# Designing a minibinder for a Pedobacter lipocalin family protein

The target is a lipocalin family protein from Pedobacter.

Target sequence: MKKSNSLLVILLTLTVALASCKKDEDDNATKILGKWKLKKEVEKEYLNNQLLGTDEYTYPSGAYVEFKSNGTLEWNEDGSDPETYRYSVDGDKLVVTEAADRQETFTIQELTSSKLTFSEVDEITIAPGQVEKEENQYLLEK

Starting binder: DLLTLLIEIEKLNPHQREKVMRHLKRFMEYLRIFLEYMKNGGGSPEEFEELRRILEHYFYKIMKILRRRRRR

Co-folded model of the target and the binder:
């Protein structure tokens, strides 16, 4: 009776793959640190998940977002006075606490040594069966 | 403080200003519906709550853009 250990190998392979994915997500809090040039914002509008339009904005030179190891970030859109917020990263979620303890949750869509993309979504039912959605993506580079 | 709001809107970059004006347009559209609802003696609490929720949504989107700019 000779059955290979193919199932065990498959299970071990899956376990290693899961650990690798988890390790990458746990590393986002470290990988996000530093000053990122804020390059572009892309807004998409949807009605019932149908894309209605896309609008792009290119930030001026000197715009940035800087994530600091003390749990704060600086957000500067025009090179004048930055805004400072508290933040946290858990997996692909970036939570930013603005004034009056208002929290905004962003999803990290790409994070490499040179590129950072995160987005936020606002959604509302404006009439029965009519759901409006706005997605704003922020594209940053080191 | 409508004048103050208009001043803050003019400080926005063109992209942010267009977003605010679009949200303001939608807010005003629902505000007209709400005022007609009130002129006709109102309706159900459900209709009132729905209109209130939609007005608050667009107001929140406007204020989110302005709050990010006002703390310089």
């Amino acid at each position: 009776m000779k059955k290979s250990n193919s199932l065990l190998v498959i299970l071990l392979t899956l376990t290693v793959a899961l650990a690798s994915c988890k390790k990458d997500e746990d590393d986002n809090a470290t990988k996000i640190l530093g000053k990122w040039k804020l390059k572009k914002e892309v807004e998409k509008e949807y009605l019932n998940n149908q894309l209605l339009g896309t609008d792009e904005y290119t930030y001026p030179s000197g715009a940035y977002v800087e994530f600091k190891s003390n749990g704060t970030l600086e957000w500067n859109e025009d090179g004048s006075d930055p805004e400072t917020y508290r933040y946290s990263v858990d997996g692909d979620k970036l939570v930013v606490t603005e004034a009056a303890d208002r929290q905004e949750t962003f999803t990290i869509q790409e994070l490499t040594s040179s590129k950072l993309t995160f987005s936020e979504v606002d959604e509302i039912t404006i009439a029965p069966g009519q759901v409006e959605k706005e997605e704003n993506q922020y594209l940053l580079e080191k | 403080d409508l004048l103050t709001l208009l001043i803050e809107i003019e400080k926005l970059n063109p992209h942010q200003r267009e977003k605010v004006m679009r949200h303001l347009k939608r807010f005003m559209e629902y505000l007209r519906i709400f005022l007609e609802y009130m002129k006709n003696g109102g309706g159900s609490p459900e209709e009132f709550e729905e209109l209130r929720r939609i007005l608050e949504h667009y107001f929140y989107k406007i204020m989110k853009i302005l709050r990010r700019r006002r703390r310089r």

Every structure and effect described here comes from comparing computed predictions, and none has been measured.

## Helix 2 and the target's acidic strands

Do the binder mutations H15N, R22H and Y60E give the target a stronger partner than the starting design? No, a weaker one is predicted. In helix 2, H15 rests against the target's E41 and Y57, and R22 forms a salt bridge with target E43. In helix 3, Y60 hydrogen-bonds to target E104. The replacements give all this up and only graze the surface. Any of these losses could matter, as could adding a negative charge near an acidic face. The starting design remains the incumbent.

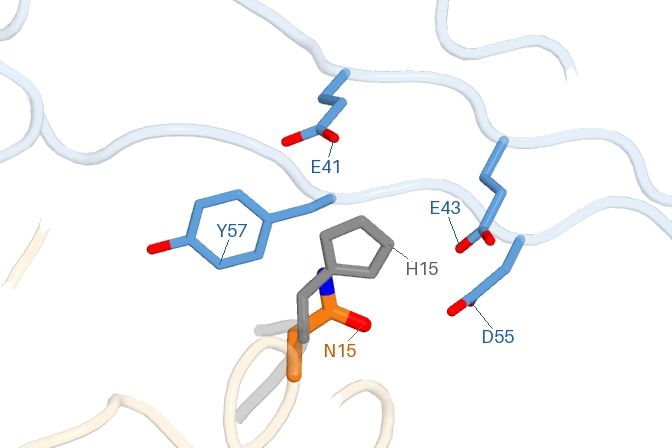
H15N near target E41, E43, D55 and Y57, with the old side chain in gray, the new one in orange and target residues in blue. Here and below, any dashes link polar atoms that lie close in one sampled model; the text counts only contacts that most of the models share.

## The C-terminal tail

Weaker or stronger: the binder with R70M? Neither, by prediction. Arginine and methionine both just brush the target's E83 from the binder's tail, so there is little to lose here. Elsewhere, binder R53 slips off target I124 without evident cost. The mutation is not kept.

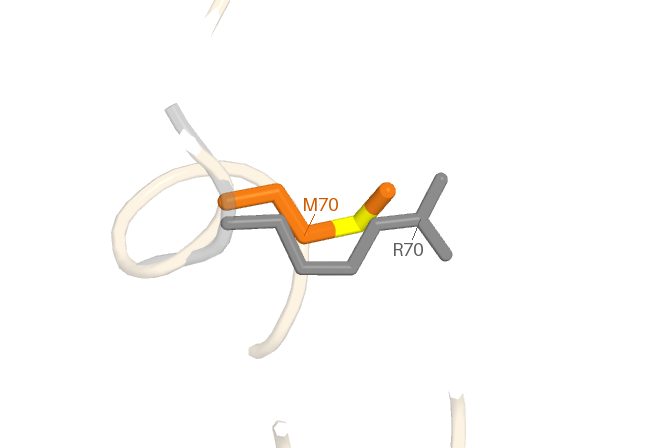
R70M, with no target residue near enough to draw.

Does R71K improve or worsen predicted binding? Neither; it looks neutral. The tail's R71 forms a salt bridge with target E83, whereas the shorter lysine only skims target D81. Binder R69 picks up a bridge to target E77, which may compensate. The incumbent stands.

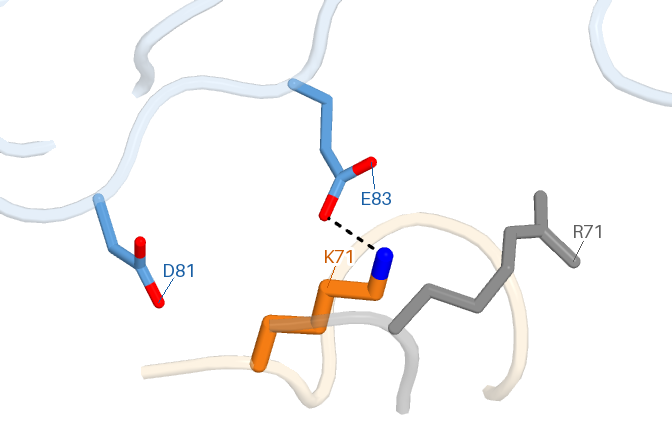
R71K near target D81 and E83, with the old binder laid onto the new pose.

## Around the target's I124 and I126

Does H57Y give the target a stronger partner than the incumbent? Yes, a stronger one is predicted. The binder's H57, in helix 3, touches only target I124. Tyrosine lies along target D122, E123 and I124, and its larger ring plausibly helps by covering more of the strand. Salt bridges also appear from binder K61 to target D122 and from binder R69 to target E77. This variant becomes the incumbent.

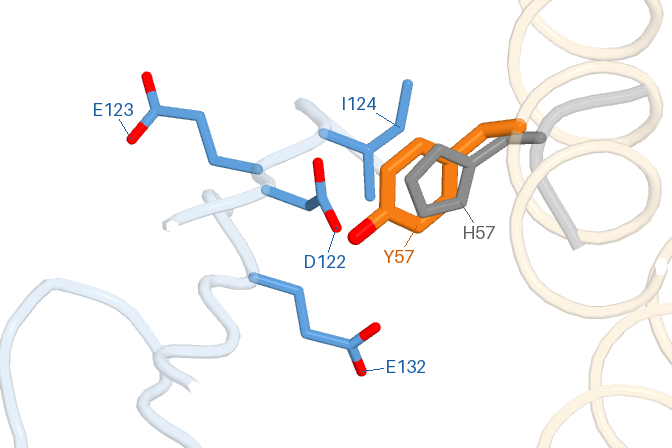
H57Y with target D122, E123, I124 and E132.

Weaker or stronger: the binder with R26A? Neither, in the prediction. From helix 2, R26 bridges to the target's E45 and E132, while alanine makes no lasting contact. Exposed salt bridges often contribute little because water solvates the separated charges well, which may be the case here. The incumbent keeps R26.

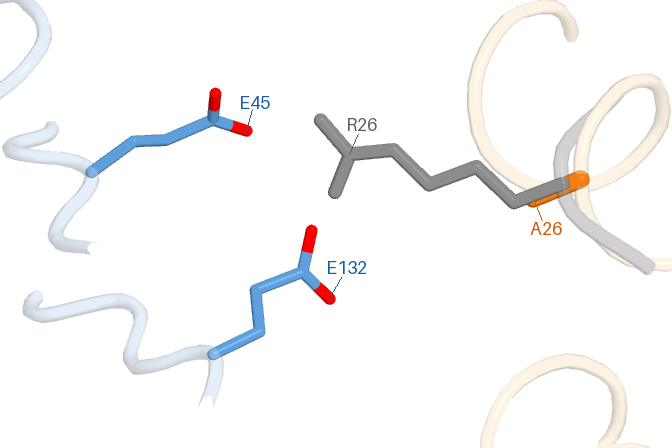
R26A with target E45 and E132.

Do R26L, Y30Q and E50I together improve or worsen binding? They are predicted to worsen it greatly. Leucine drops the bridges to target E45 and E132, but so does the harmless alanine. Binder Y30, in helix 2, loses a faint touch on target I126, and position 50, in helix 3, trades a faint touch on target P128 for one on I126. Binder H15 and R22 even gain polar contacts. The contacts do not explain so large a drop, and the variant is discarded.

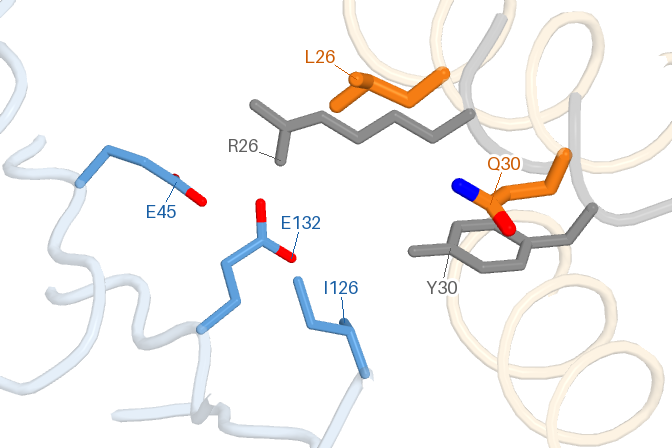
R26L and Y30Q with target E45, I126 and E132.

## Along helix 3 and into the tail

Do R53T, K61H and R71Y give the target a stronger partner? No, the prediction is a weaker one. In helix 3, threonine loses R53's hydrogen bond to the backbone of target T125. Histidine at 61 still leans on target D122 but lacks lysine's bridges to D122 and E134. In the tail, tyrosine gives up a bridge to target D78. Shedding three positive charges against an acidic surface may be the trouble, though their effects cannot be separated. None is kept.

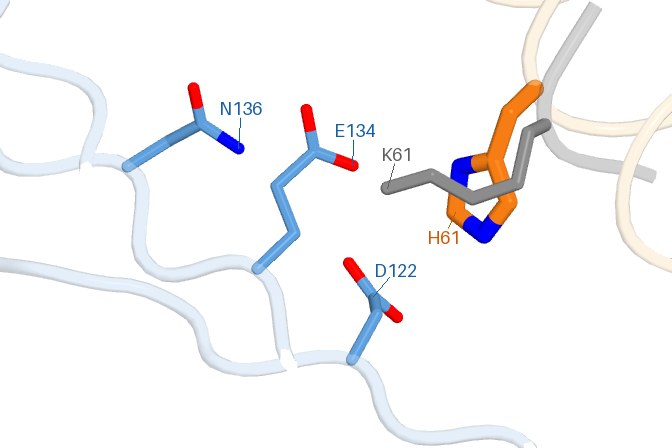
K61H with target D122, E134 and N136.

Weaker or stronger: the binder with R69H? Stronger, by prediction. At the end of helix 3, R69 lies against the target's loop residue E77 and forms a salt bridge with it. Histidine stays against E77 and hydrogen-bonds instead. Next door, binder R68 gains contact with target F106 and a hydrogen bond to Y138, while binder N13 meets target Y57. The compact ring may let the helix seat better, even though binder R26 lets go of target E132. This is the new incumbent.

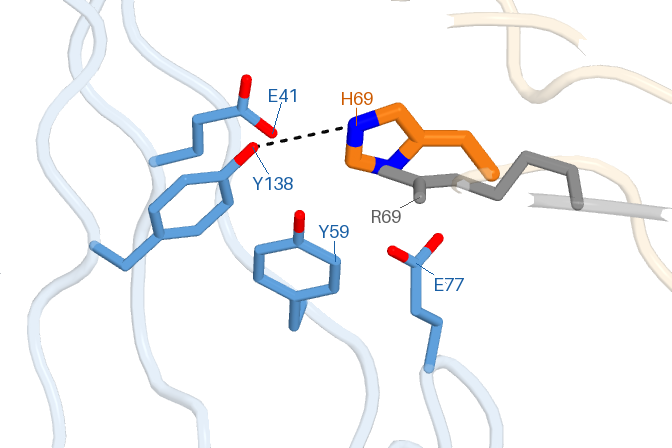
R69H with target E41, Y59, E77 and Y138.

Does E50R improve or worsen predicted binding? Neither; it looks neutral. Binder E50 hovers at the edge of target I126, A127 and P128. Arginine reaches the backbone of I126 with a hydrogen bond, and binder R26 regains target E132. A bond this peripheral may merely replace one with water. The incumbent is unchanged.

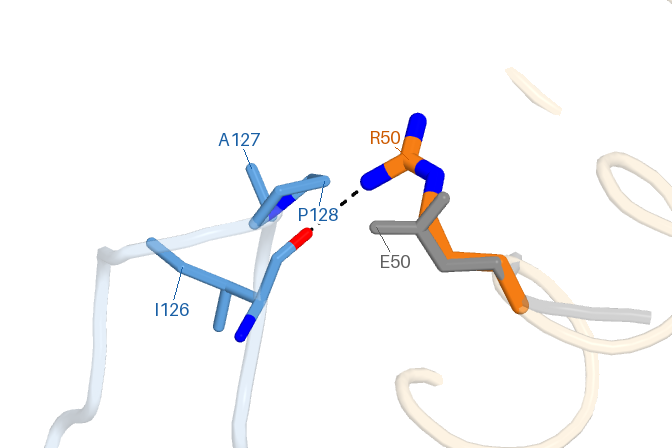
E50R with target I126, A127 and P128.

## The two ends of the binder

Does R72N give the target a stronger partner? No, an equivalent one is predicted. The binder's terminal residue only grazes target D81 and E83, whether it is arginine or asparagine, so the charge seems dispensable. R72 stays.

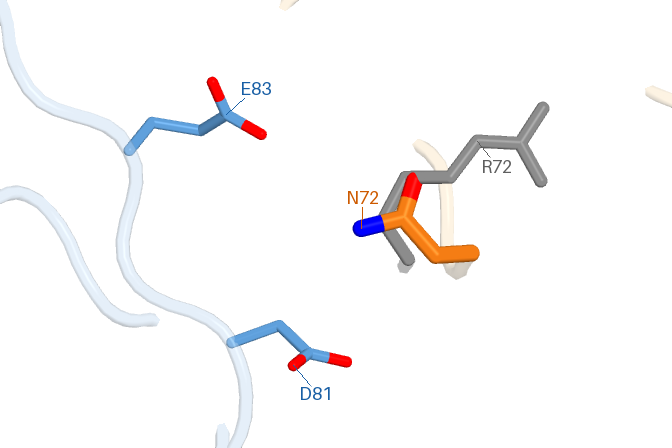
R72N with target D81 and E83.

Weaker or stronger: the binder with E8K? Neither, as modelled. Position 8 sits in helix 1 and has no lasting target contact with either side chain. Binder R26 and R67 pick up contacts with target E132 and R102, but extra positive charge away from the interface brings no evident benefit. The mutation is dropped.

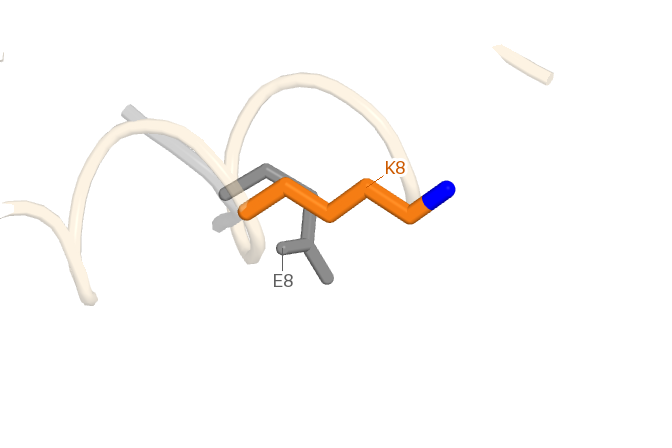
E8K, with no target residue close enough to show.

## The glutamate clusters and their neighbors

Do K19H, K64E and R68Y improve or worsen binding? They are predicted to worsen it severely, and the binder no longer has a reliable placement. In the incumbent, K19 of helix 2 bridges to target E41 and E134, lies against E43 and hydrogen-bonds to N136. In helix 3, K64 bridges to target E104, E120 and D122. R68 bridges to target E98 and E120 and also engages F106 and Y138.

The variant removes all three charges and puts a glutamate where an acidic cluster would repel it. Together these residues look like anchors, although their individual shares are unknown. The incumbent keeps them.

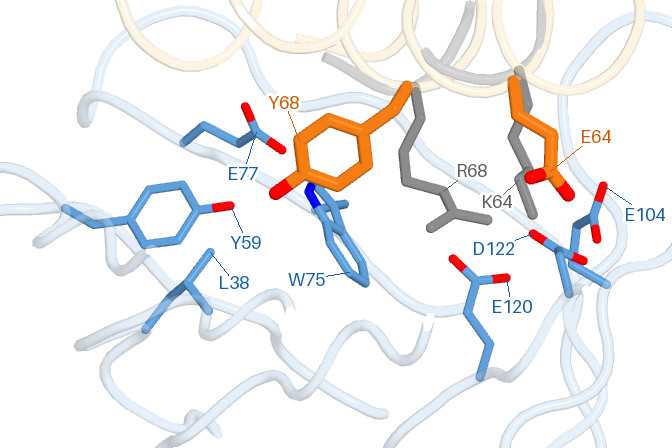
R68Y and K64E laid onto the earlier design's pose, with target L38, Y59, W75, E77, E104, E120 and D122.

Do E50R, Y58F and K61M, all in helix 3, give the target a stronger partner? Yes, a stronger one is predicted. R50 again bonds to the backbone of target I126. Phenylalanine at 58 gives up tyrosine's hydrogen bond to target E132 and settles against I126. Methionine at 61 keeps lysine's contact with target D122 without the bridges to D122 and E134. Binder H23 and R26 now engage target E134 and E132.

Since E50R is neutral alone, the gain plausibly involves more nonpolar packing at 58 and 61, with helix 2 satisfying the freed glutamates. All three mutations enter the incumbent.

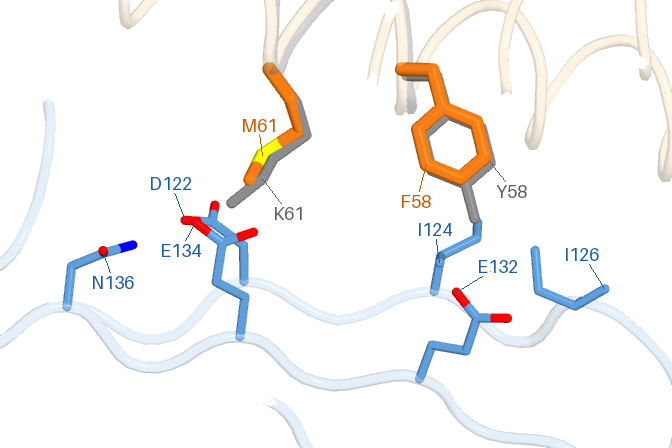
K61M and Y58F with target D122, I124, I126, E132, E134 and N136.

Weaker or stronger: the binder with H15N, K19S and R26H, all in helix 2? Much weaker, by prediction. Asparagine still touches target D55 but loses H15's hydrogen bond to it and the contact with target Y57. Serine is too short to keep K19's network with target E41, E43, E134 and N136. Histidine at 26 loses the bridge to target E132, and binder R70 releases target E83. Given that alanine is tolerated at 26, positions 15 and 19 are the likelier causes. The variant is set aside.

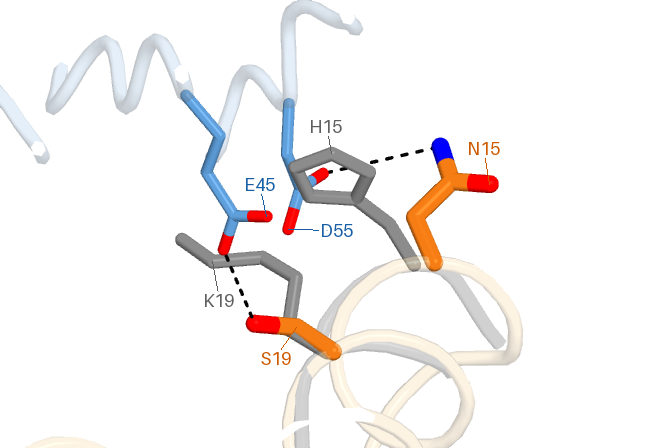
H15N and K19S with target E45 and D55, the old binder laid onto the new pose.

## The tail and the face of helix 2

Does R71K improve or worsen predicted binding in the present incumbent? Neither; it looks neutral again. Here R71 bridges to target D78, which lysine only skims, while binder Y60 gains contact with target R102. The tail's shifting partners suggest that no particular bridge is essential. R71 stays for now.

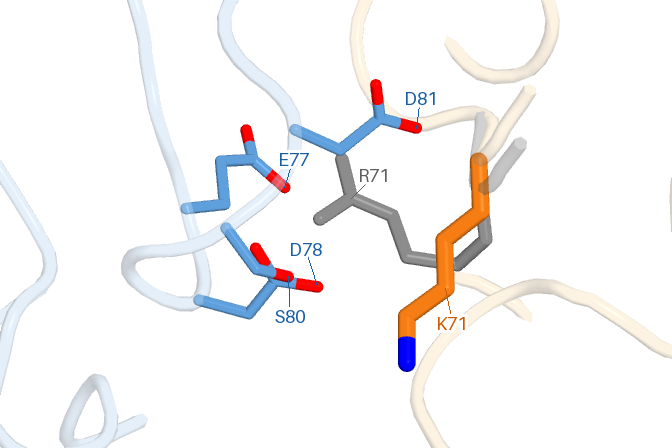
R71K with target E77, D78, S80 and D81.

Does R22L give the target a stronger partner? No, an equivalent one is predicted. Binder R22 bridges to target E43 and E45, and leucine holds on to nothing. These bridges appear expendable, which also makes their loss a less likely explanation for the earlier drop involving R22H. The incumbent stands.

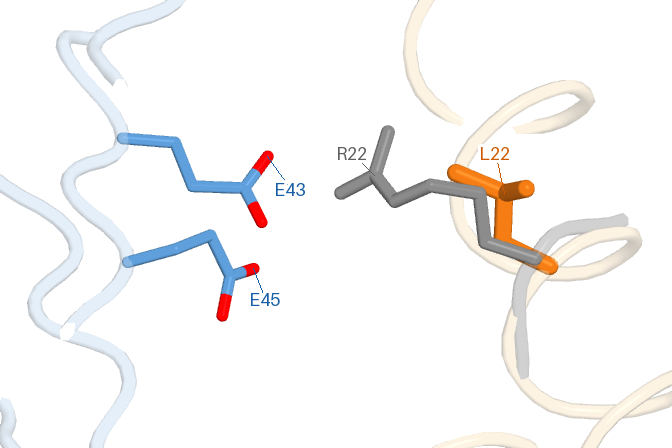
R22L with target E43 and E45.

Weaker or stronger: the binder with H15Y, V20A and R71K? Stronger, the prediction says. Binder H15 contacts target D55 and Y57. Tyrosine gives up the hydrogen bond to D55 but spreads across target E41, D55, E56 and Y57. Position 20, also in helix 2, has no lasting target contact before or after, and K71 retains the bridge to target D78.

Binder K19 and R70 lose bridges to target E134 and E83. With R71K neutral alone, the broader ring at 15 is the likeliest source of the gain, though it is not tested separately. All three mutations are carried forward.

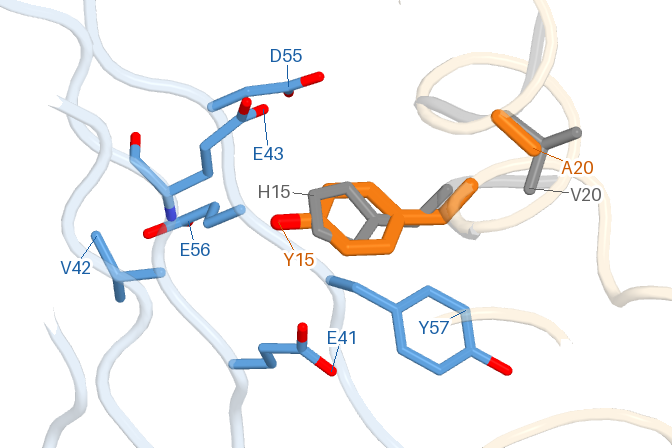
H15Y and V20A with target E41, V42, E43, D55, E56 and Y57.

## Helix 3 at the isoleucine patch

Does I54V improve or worsen predicted binding? Neither; it looks neutral. Valine is one carbon smaller but still nestles against target I124 and I126, and binder R50 adds contact with target A127. Either branched, nonpolar side chain seems to suit this patch. The incumbent keeps I54.

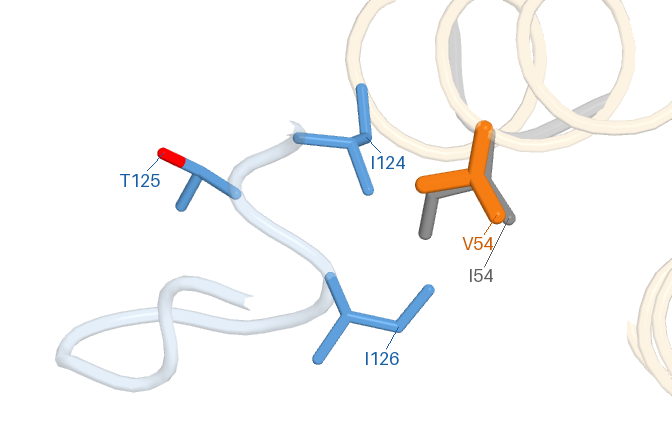
I54V with target I124, T125 and I126.

Do R26H, R53Q and M61Q give the target a stronger partner? No, a weaker one is predicted. Histidine at 26 loses the bridge to target E132, and position 53 only grazes target I124 either way. Glutamine at 61 touches target D122 as methionine does, but neighboring binder F58 comes off target I126. Binder R67 also shifts from target R102 to A99. A polar residue at 61 may loosen the nonpolar packing, though the other mutations could contribute. The incumbent stays.

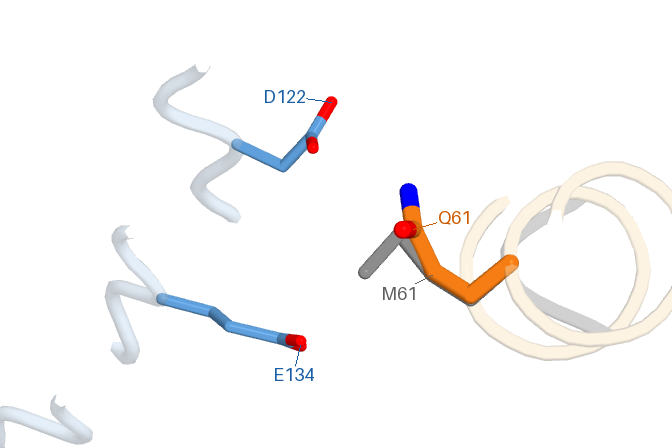
M61Q with target D122 and E134.

## What this target wants from a binder

The best design carries H15Y, V20A, E50R, H57Y, Y58F, K61M, R69H and R71K. It is predicted to bind far better than the start, with a confidently modelled interface.

Final binder: DLLTLLIEIEKLNPYQREKAMRHLKRFMEYLRIFLEYMKNGGGSPEEFERLRRILEYFFYMIMKILRRHRKR

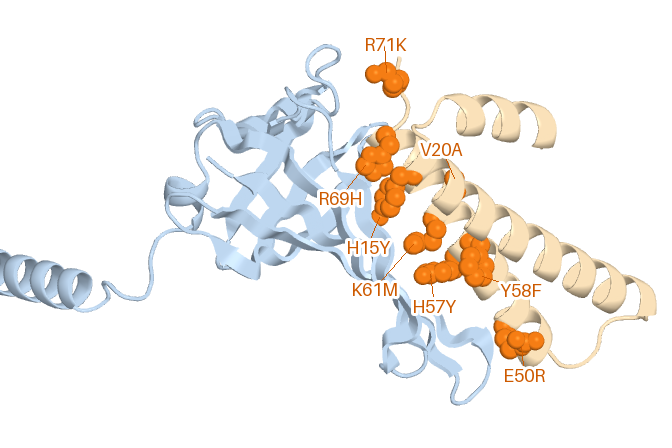
The whole final complex, with the target in pale blue, the binder in pale orange and side chains that differ from the start as orange spheres.

The predictions favor long, positive side chains where the binder meets clustered acids: K19 at target E41, K64 at target E120 and D122, and R68 at target E98 and E120. This evidence comes from combined mutations. Charge matters less at binder positions 22 and 26 and in the tail, where single substitutions are neutral.

They also favor broad rings lying across the target's strands. Binder Y57 over target D122 to I124 is supported by a single mutation, as is the compact H69 at target E77. Binder Y15 over target E41 and D55 to Y57 is supported as part of a group. Around target I124 and I126, the preference is for nonpolar packing, with isoleucine or valine at binder position 54 and, less certainly, F58 with M61 nearby on target D122.

The predictions argue against stripping several positive anchors at once, placing an acid at binder position 64, or shrinking positions 15 and 19. Histidine and glutamine at 61 also appear only in weaker variants, as does the unexplained combination of R26L, Y30Q and E50I.